Designing a minibinder for a bacterial RES domain-containing protein

Target, a bacterial RES domain-containing protein: MQIFRIADGRLPIWDGTGAALIGGRWNSPGTPVIYGAQSYACAMLEILAHSAVGRVPRTHQYLVAQVPTEVSRERWPTERLPQGWDQPESIEARAFGDAWLREARSALLFIPSVVAHLEWNVLVNPAHPDARQLVIAPPQPVVWDRRLFERPPRQ

Starting minibinder: DDDDDDDDEELIEKVKEILKAFKKFMKEFEEYMEEARKLLREFLEEEGDELDEEEFEEFFNSFKEKVRKGFVEKFMKEYGVDDEDKKFLKSF

All structures and outcomes here are computed predictions, and none has been tested by experiment.

1. Q: What happens when the binder takes Glu9→Asp in its first helix and Asn61→Asp in its second? A: The variant scores level with the parent, meaning the best design so far, here the starting sequence. Neither position holds a lasting contact with the target before or after, which probably explains why a shorter side chain and an extra charge make no difference.

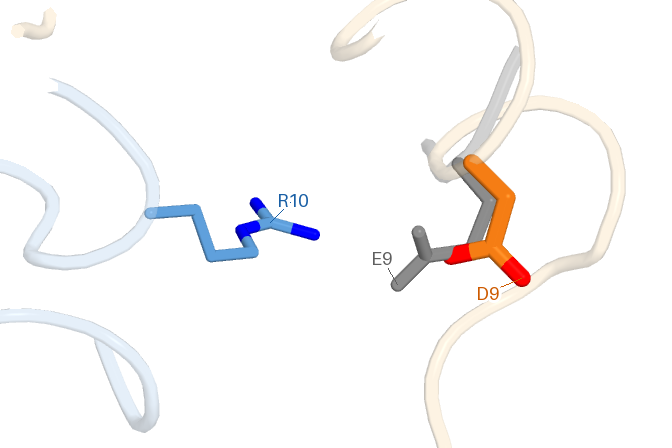
Glu9→Asp is shown with target Arg10, with the old side chain gray, the new one orange and target residues blue. Each close-up shows one of several predicted models, with close polar atoms joined by dashes; a bond that most other predictions lack is treated as absent in the text.

2. Q: How does the binder fare with Glu65→Gln and Phe75→Tyr, both in helix 2? A: Predicted affinity is about the same, and the parent stays. Gln65 still lies against target Arg102, with a hydrogen bond replacing the glutamate's salt bridge. Tyr75 loses the contact that phenylalanine made with target Leu21, and binder Lys86 leaves target Ile22. These contacts may be dispensable, or the two mutations may offset each other.

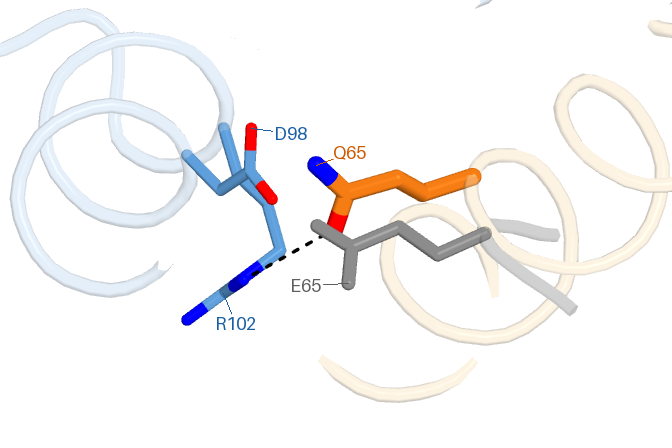
Glu65→Gln is shown with target Asp98 and Arg102.

3. Q: What comes of Asp1→Phe at the binder's N-terminus together with Leu89→Phe in helix 3? A: The modelled interface holds steady, and neither mutation is kept. Position 1 gives up its salt bridge to target Arg58 and finds no replacement. Leu89 touched only target Ile22, whereas the larger Phe89 also covers Gly18 and Leu21. Beside it, binder Lys90 loses contact with target Ile22.

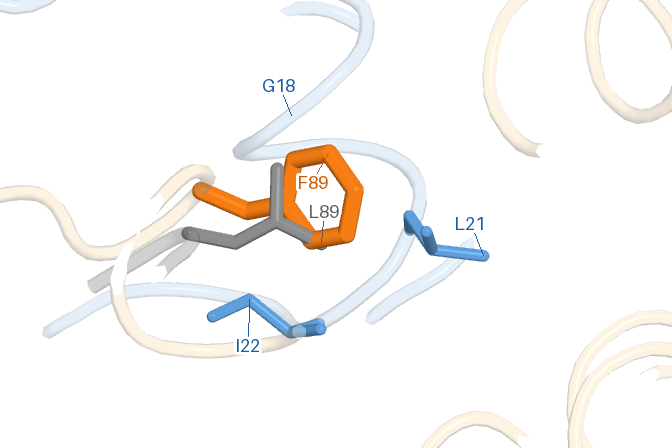
Leu89→Phe is shown with target Gly18, Leu21 and Ile22.

4. Q: And Leu89→Phe by itself? A: It too scores even with the parent and is set aside. The ring again spans target Gly18, Leu21 and Ile22. Binder Lys90 moves from target Ile22 to His50, and binder Phe92 reaches target Asn121, so broader contact need not mean a better prediction. Comparison with step 3 also suggests that the salt bridge from binder Asp1 contributes little.

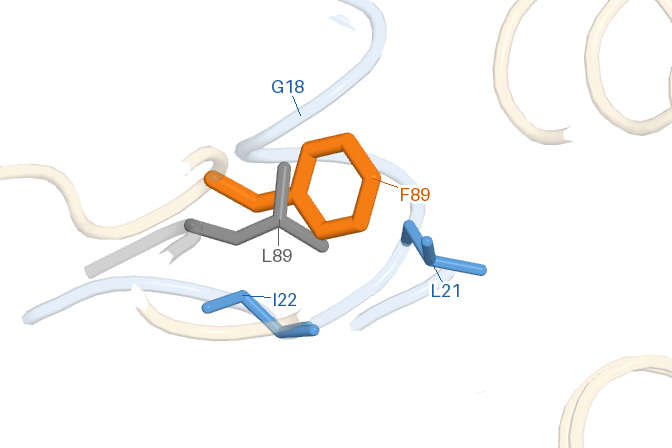
Leu89→Phe on its own is shown with target Gly18, Leu21 and Ile22.

5. Q: What do Phe22→Ile and Lys23→Leu do in helix 1? A: Predicted affinity decreases sharply, and the variant can no longer be placed reliably on the target. In the parent, which stays, Phe22 rests against target Ala20 and Leu21, while Lys23 touches target Thr17 and forms a salt bridge with Asp15. Removing both the ring and the charge plausibly takes away an anchor, though the damage cannot be divided between the mutations.

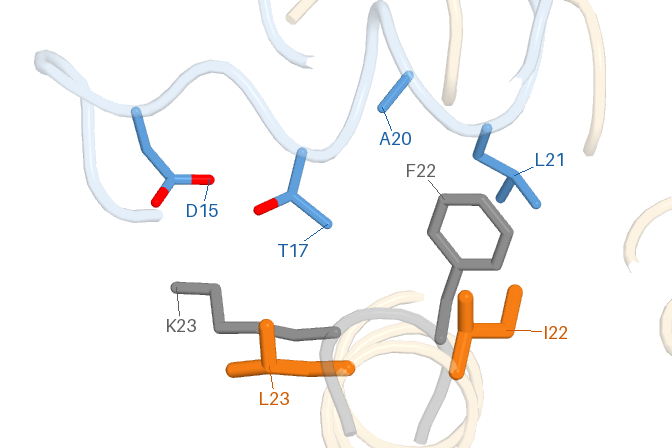
Phe22→Ile and Lys23→Leu are laid onto the parent's pose, with target Asp15, Thr17, Ala20 and Leu21.

6. Q: How do Phe22→Trp in helix 1 and Val72→Ile in helix 2 compare with the parent? A: They score below it and are dropped. Trp22 keeps target Ala20 and Leu21 and adds Thr17, while Ile72 meets target Pro29 as valine did. Binder Leu89 gains target Leu21, but binder Glu65 loses its salt bridge to target Arg102, and binder Arg68 leaves target Gly30. The added bulk may shift helix 2, and either mutation could be responsible.

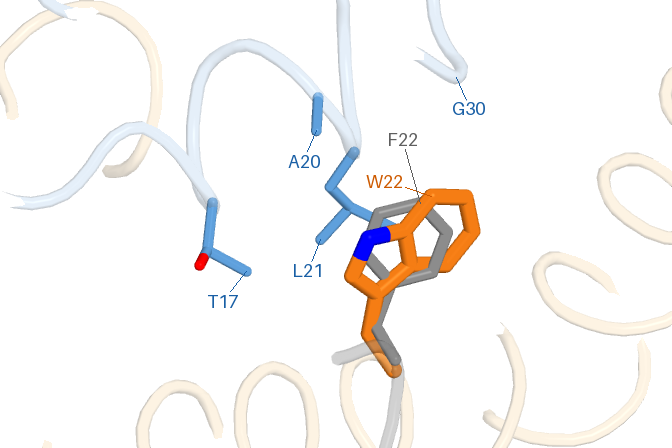
Phe22→Trp is shown with target Thr17, Ala20, Leu21 and Gly30.

7. Q: What follows from Leu19→Met in helix 1 and Glu65→Ile in helix 2? A: The modelled interface deteriorates, so the parent stands. Met19 retains target Thr17 and extends to Leu11. Ile65 still touches target Arg102 but cannot form a salt bridge or a side-chain hydrogen bond with it. Since glutamine was tolerated in step 2, a polar group may matter more here than a charge, although the methionine could also be at fault.

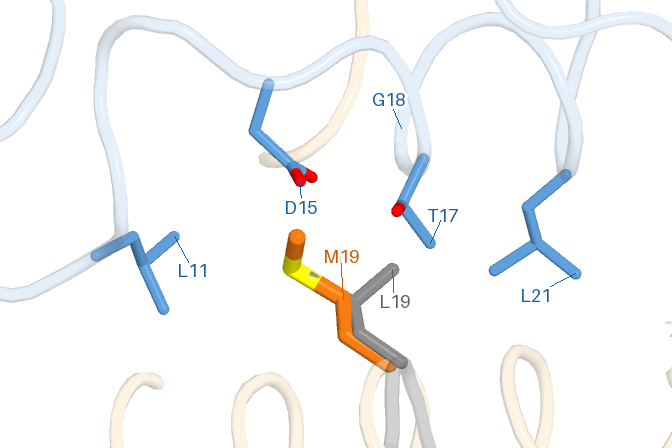
Leu19→Met is shown with target Leu11, Asp15, Thr17, Gly18 and Leu21.

8. Q: What is the effect of Phe22→Tyr alone? A: It is computed to be unfavorable and is not kept. Tyrosine preserves the contacts with target Ala20 and Leu21, adds Thr17, and hydrogen-bonds to the backbone of Ala20. The contacts alone do not explain the decline. Perhaps the site fits phenylalanine closely, and the new bond does not repay the cost of making room for a hydroxyl and stripping away its water.

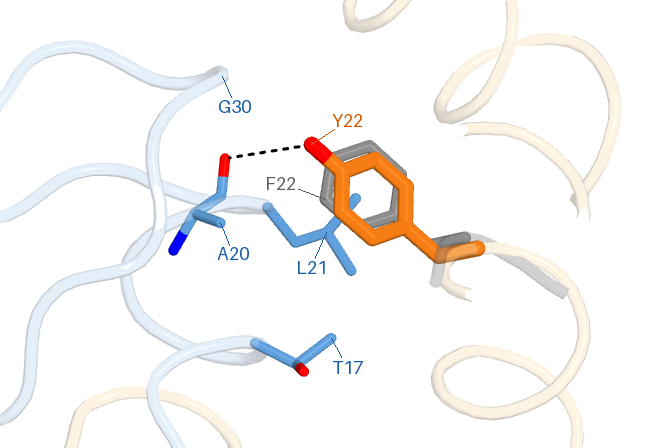
Phe22→Tyr is shown with target Thr17, Ala20, Leu21 and Gly30.

9. Q: Where do Ile12→Leu in helix 1 and Lys86→His in helix 3 leave the design? A: Predicted affinity is essentially unchanged, and so the parent remains. Each new residue keeps its predecessor's partner, target Arg10 for Leu12 and target Ile22 for His86. Binder Leu89 gains target Leu21, and binder Ser91 makes a backbone-to-backbone hydrogen bond with target Asp8, while binder Phe88 loses target Leu11. These shifts may roughly balance.

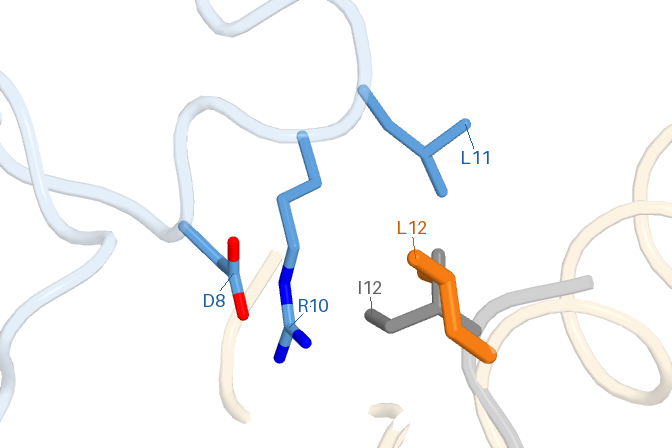
Ile12→Leu is shown with target Asp8, Arg10 and Leu11.

10. Q: What if Phe22→Tyr is combined with Lys23→Arg? A: The pair scores below the parent and is discarded. Tyr22 again touches target Ala20 and Leu21 and bonds to the Ala20 backbone. Arg23 preserves the salt bridge to target Asp15 and the contact with Thr17, to which it adds a hydrogen bond. Tyrosine was unfavorable alone, so it is the likelier cause, and arginine does not rescue it.

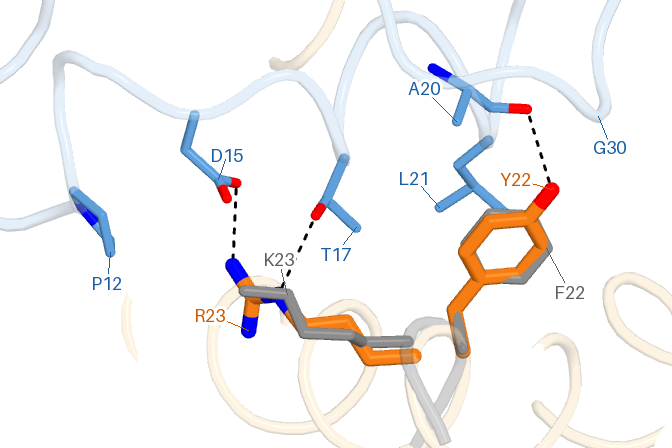
Phe22→Tyr and Lys23→Arg are shown with target Asp15, Thr17, Ala20 and Leu21.

11. Q: How does helix 1 respond to Lys16→Ala and Leu19→His? A: The outcome is computed to be neutral, and neither is carried forward. The short Ala16 only grazes target Leu11, which lysine lay against. His19 keeps target Thr17, reaches Leu11 and hydrogen-bonds to Asp15, possibly compensating. Binder Ile18 gains target Leu21, and binder Phe88, Leu89 and Ser91 change contacts as in step 9.

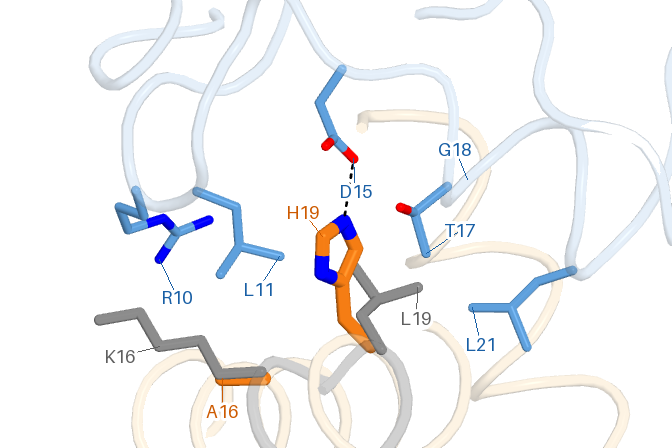
Lys16→Ala and Leu19→His are shown with target Leu11, Asp15 and Thr17.

12. Q: What results from Glu65→Gln in helix 2 with Lys90→Arg in the C-terminal loop? A: The modelled interface improves, and this variant becomes the parent. Position 65 loses its salt bridge to target Arg102 and has no persistent partner. Position 90 moves from target Ile22 to His50, whose ring could suit arginine's flat guanidinium group. Neither mutation is tested alone, and the contacts offer no clear explanation for the gain.

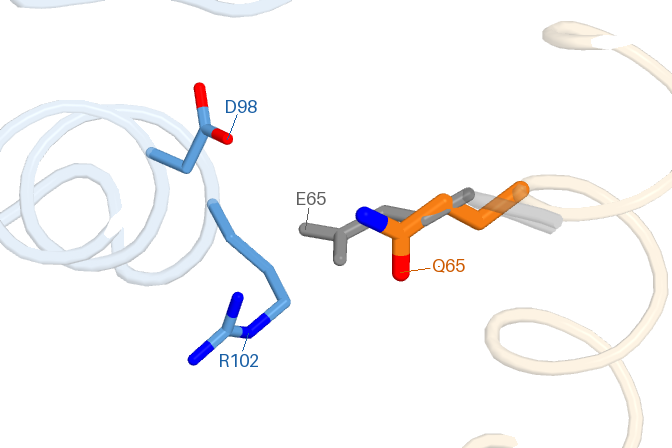
Glu65→Gln is shown with target Asp98 and Arg102.

13. Q: What does Ser91→Glu do in that same loop? A: It scores on a par with the new parent and is left out. Glutamate keeps serine's contact with target Tyr35 and adds a salt bridge to target Arg5, while binder Leu89 gains target Gly18. A charge pair near a flexible chain end may earn little, because water competes for both partners.

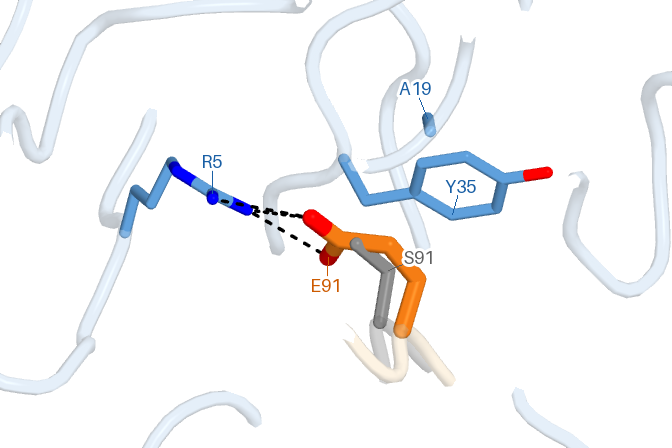
Ser91→Glu is shown with target Arg5, Ala19 and Tyr35.

14. Q: What about Asp8→Glu and Ile12→Val in the binder's first helix? A: Predicted affinity stays much the same, and the pair is not adopted. Binder Asp8 only brushed target Arg10, whereas the longer Glu8 lies against it and forms a salt bridge. Val12 keeps its contact with that arginine. At the binder's other end, Arg90, Ser91 and Phe92 lose target His50, Tyr35 and Gly36, respectively.

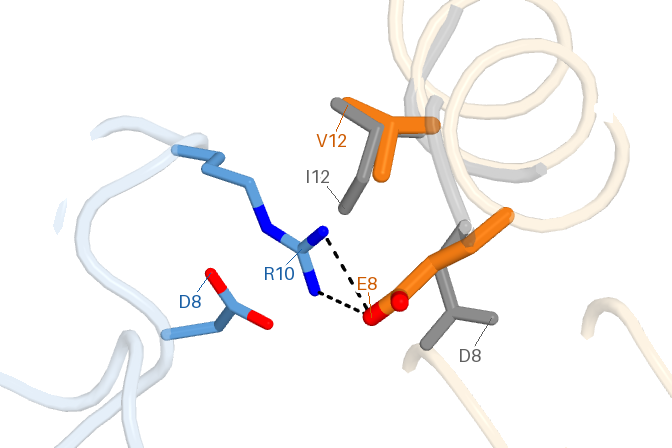
Asp8→Glu and Ile12→Val are shown with target Asp8 and Arg10.

15. Q: And Ile12→Val by itself? A: Predicted affinity increases, making this the new parent. Valine touches target Arg10 just as isoleucine did, so the contacts do not reveal why. Being one carbon smaller than isoleucine or leucine, it may let the helix settle more comfortably. In hindsight, Asp8→Glu appears to have cancelled this benefit in step 14, despite its salt bridge.

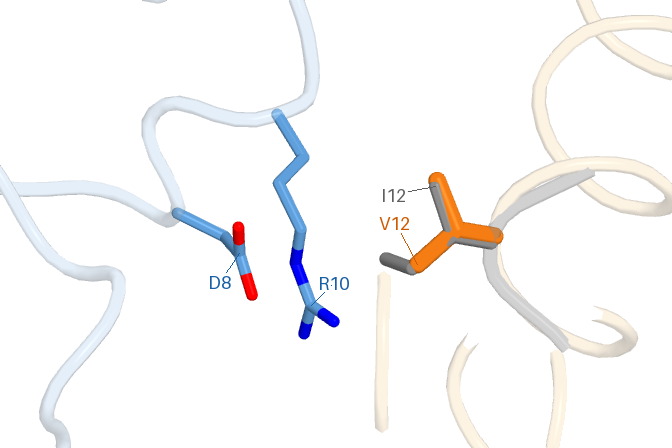
Ile12→Val is shown with target Asp8 and Arg10.

16. Q: What happens with Lys69→Tyr and Val72→Thr in helix 2? A: The variant scores above the parent, and both mutations are kept. Lys69 scarcely reached target Pro29, but Tyr69 lies against both Ser28 and Pro29, and aromatic rings often stack well on proline. Thr72, similar in shape to valine but polar, retains target Leu21 and Pro29 and adds Gly30. Binder Gln65 now touches target Asp98 and Arg102 and hydrogen-bonds to the Asp98 backbone. Helix 2 seems better seated, though neither mutation can claim sole credit.

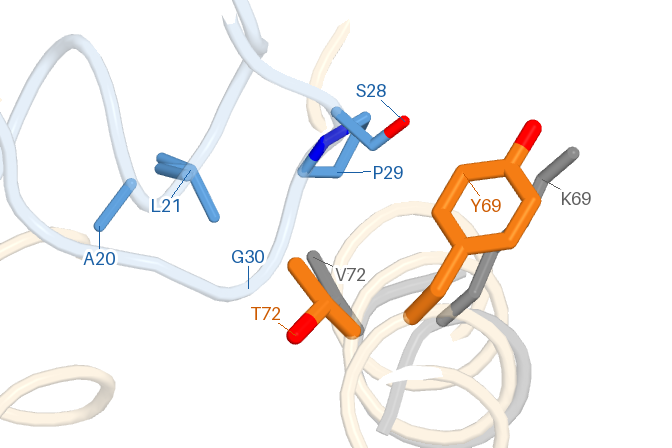
Lys69→Tyr and Val72→Thr are shown with target Leu21, Ser28, Pro29 and Gly30.

The best design carries Ile12→Val, Glu65→Gln, Lys69→Tyr, Val72→Thr and Lys90→Arg. It scores far above the starting binder, and its interface is predicted with confidence.

Final sequence: DDDDDDDDEELVEKVKEILKAFKKFMKEFEEYMEEARKLLREFLEEEGDELDEEEFEEFFNSFKQKVRYGFTEKFMKEYGVDDEDKKFLRSF

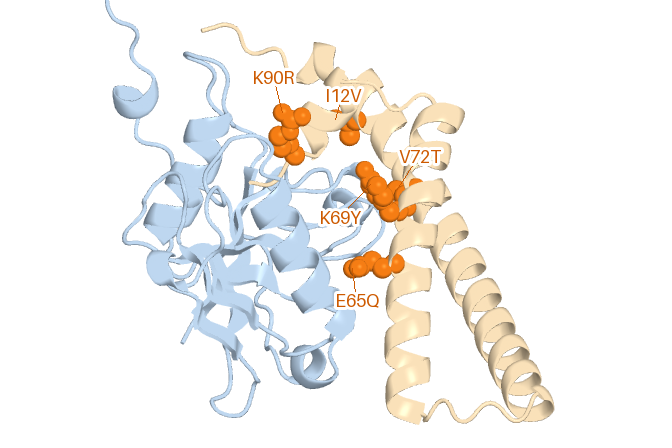
The whole final complex is shown with the target pale blue, the binder pale orange and the side chains that differ from the start as orange spheres.

What does this target want from a binder? The predictions favor nonpolar cover for target Leu11, Thr17, Ala20, Leu21 and Ile22, supplied by binder Val15, Leu19, Phe22, Phe75, Met76, Phe88 and Leu89. Position 22 looks the most demanding, since every variant that replaces its phenylalanine scores lower. Next to it, a positive side chain at binder position 23 pairs with target Asp15, and at binder position 12 the smaller valine is preferred to isoleucine against target Arg10.

On helix 2, the predictions favor tyrosine at 69 together with threonine at 72, covering the target loop from Ser28 to Gly30, and a polar residue at 65 facing target Asp98 and Arg102. Arg90 arrives in a favorable pair with Gln65, though its contact with target His50 does not persist in the final model. There, binder Ser91 and Phe92 rest against target Tyr35, and binder Asp4 and Asp8 form salt bridges with target Arg55.

The predictions argue against changing the ring at binder position 22 and, less certainly, against aliphatic replacements at 23 and 65. They also discourage adding contacts for their own sake, since neither a larger side chain at 89 nor new salt bridges from 8 and 91 improve the modelled interface.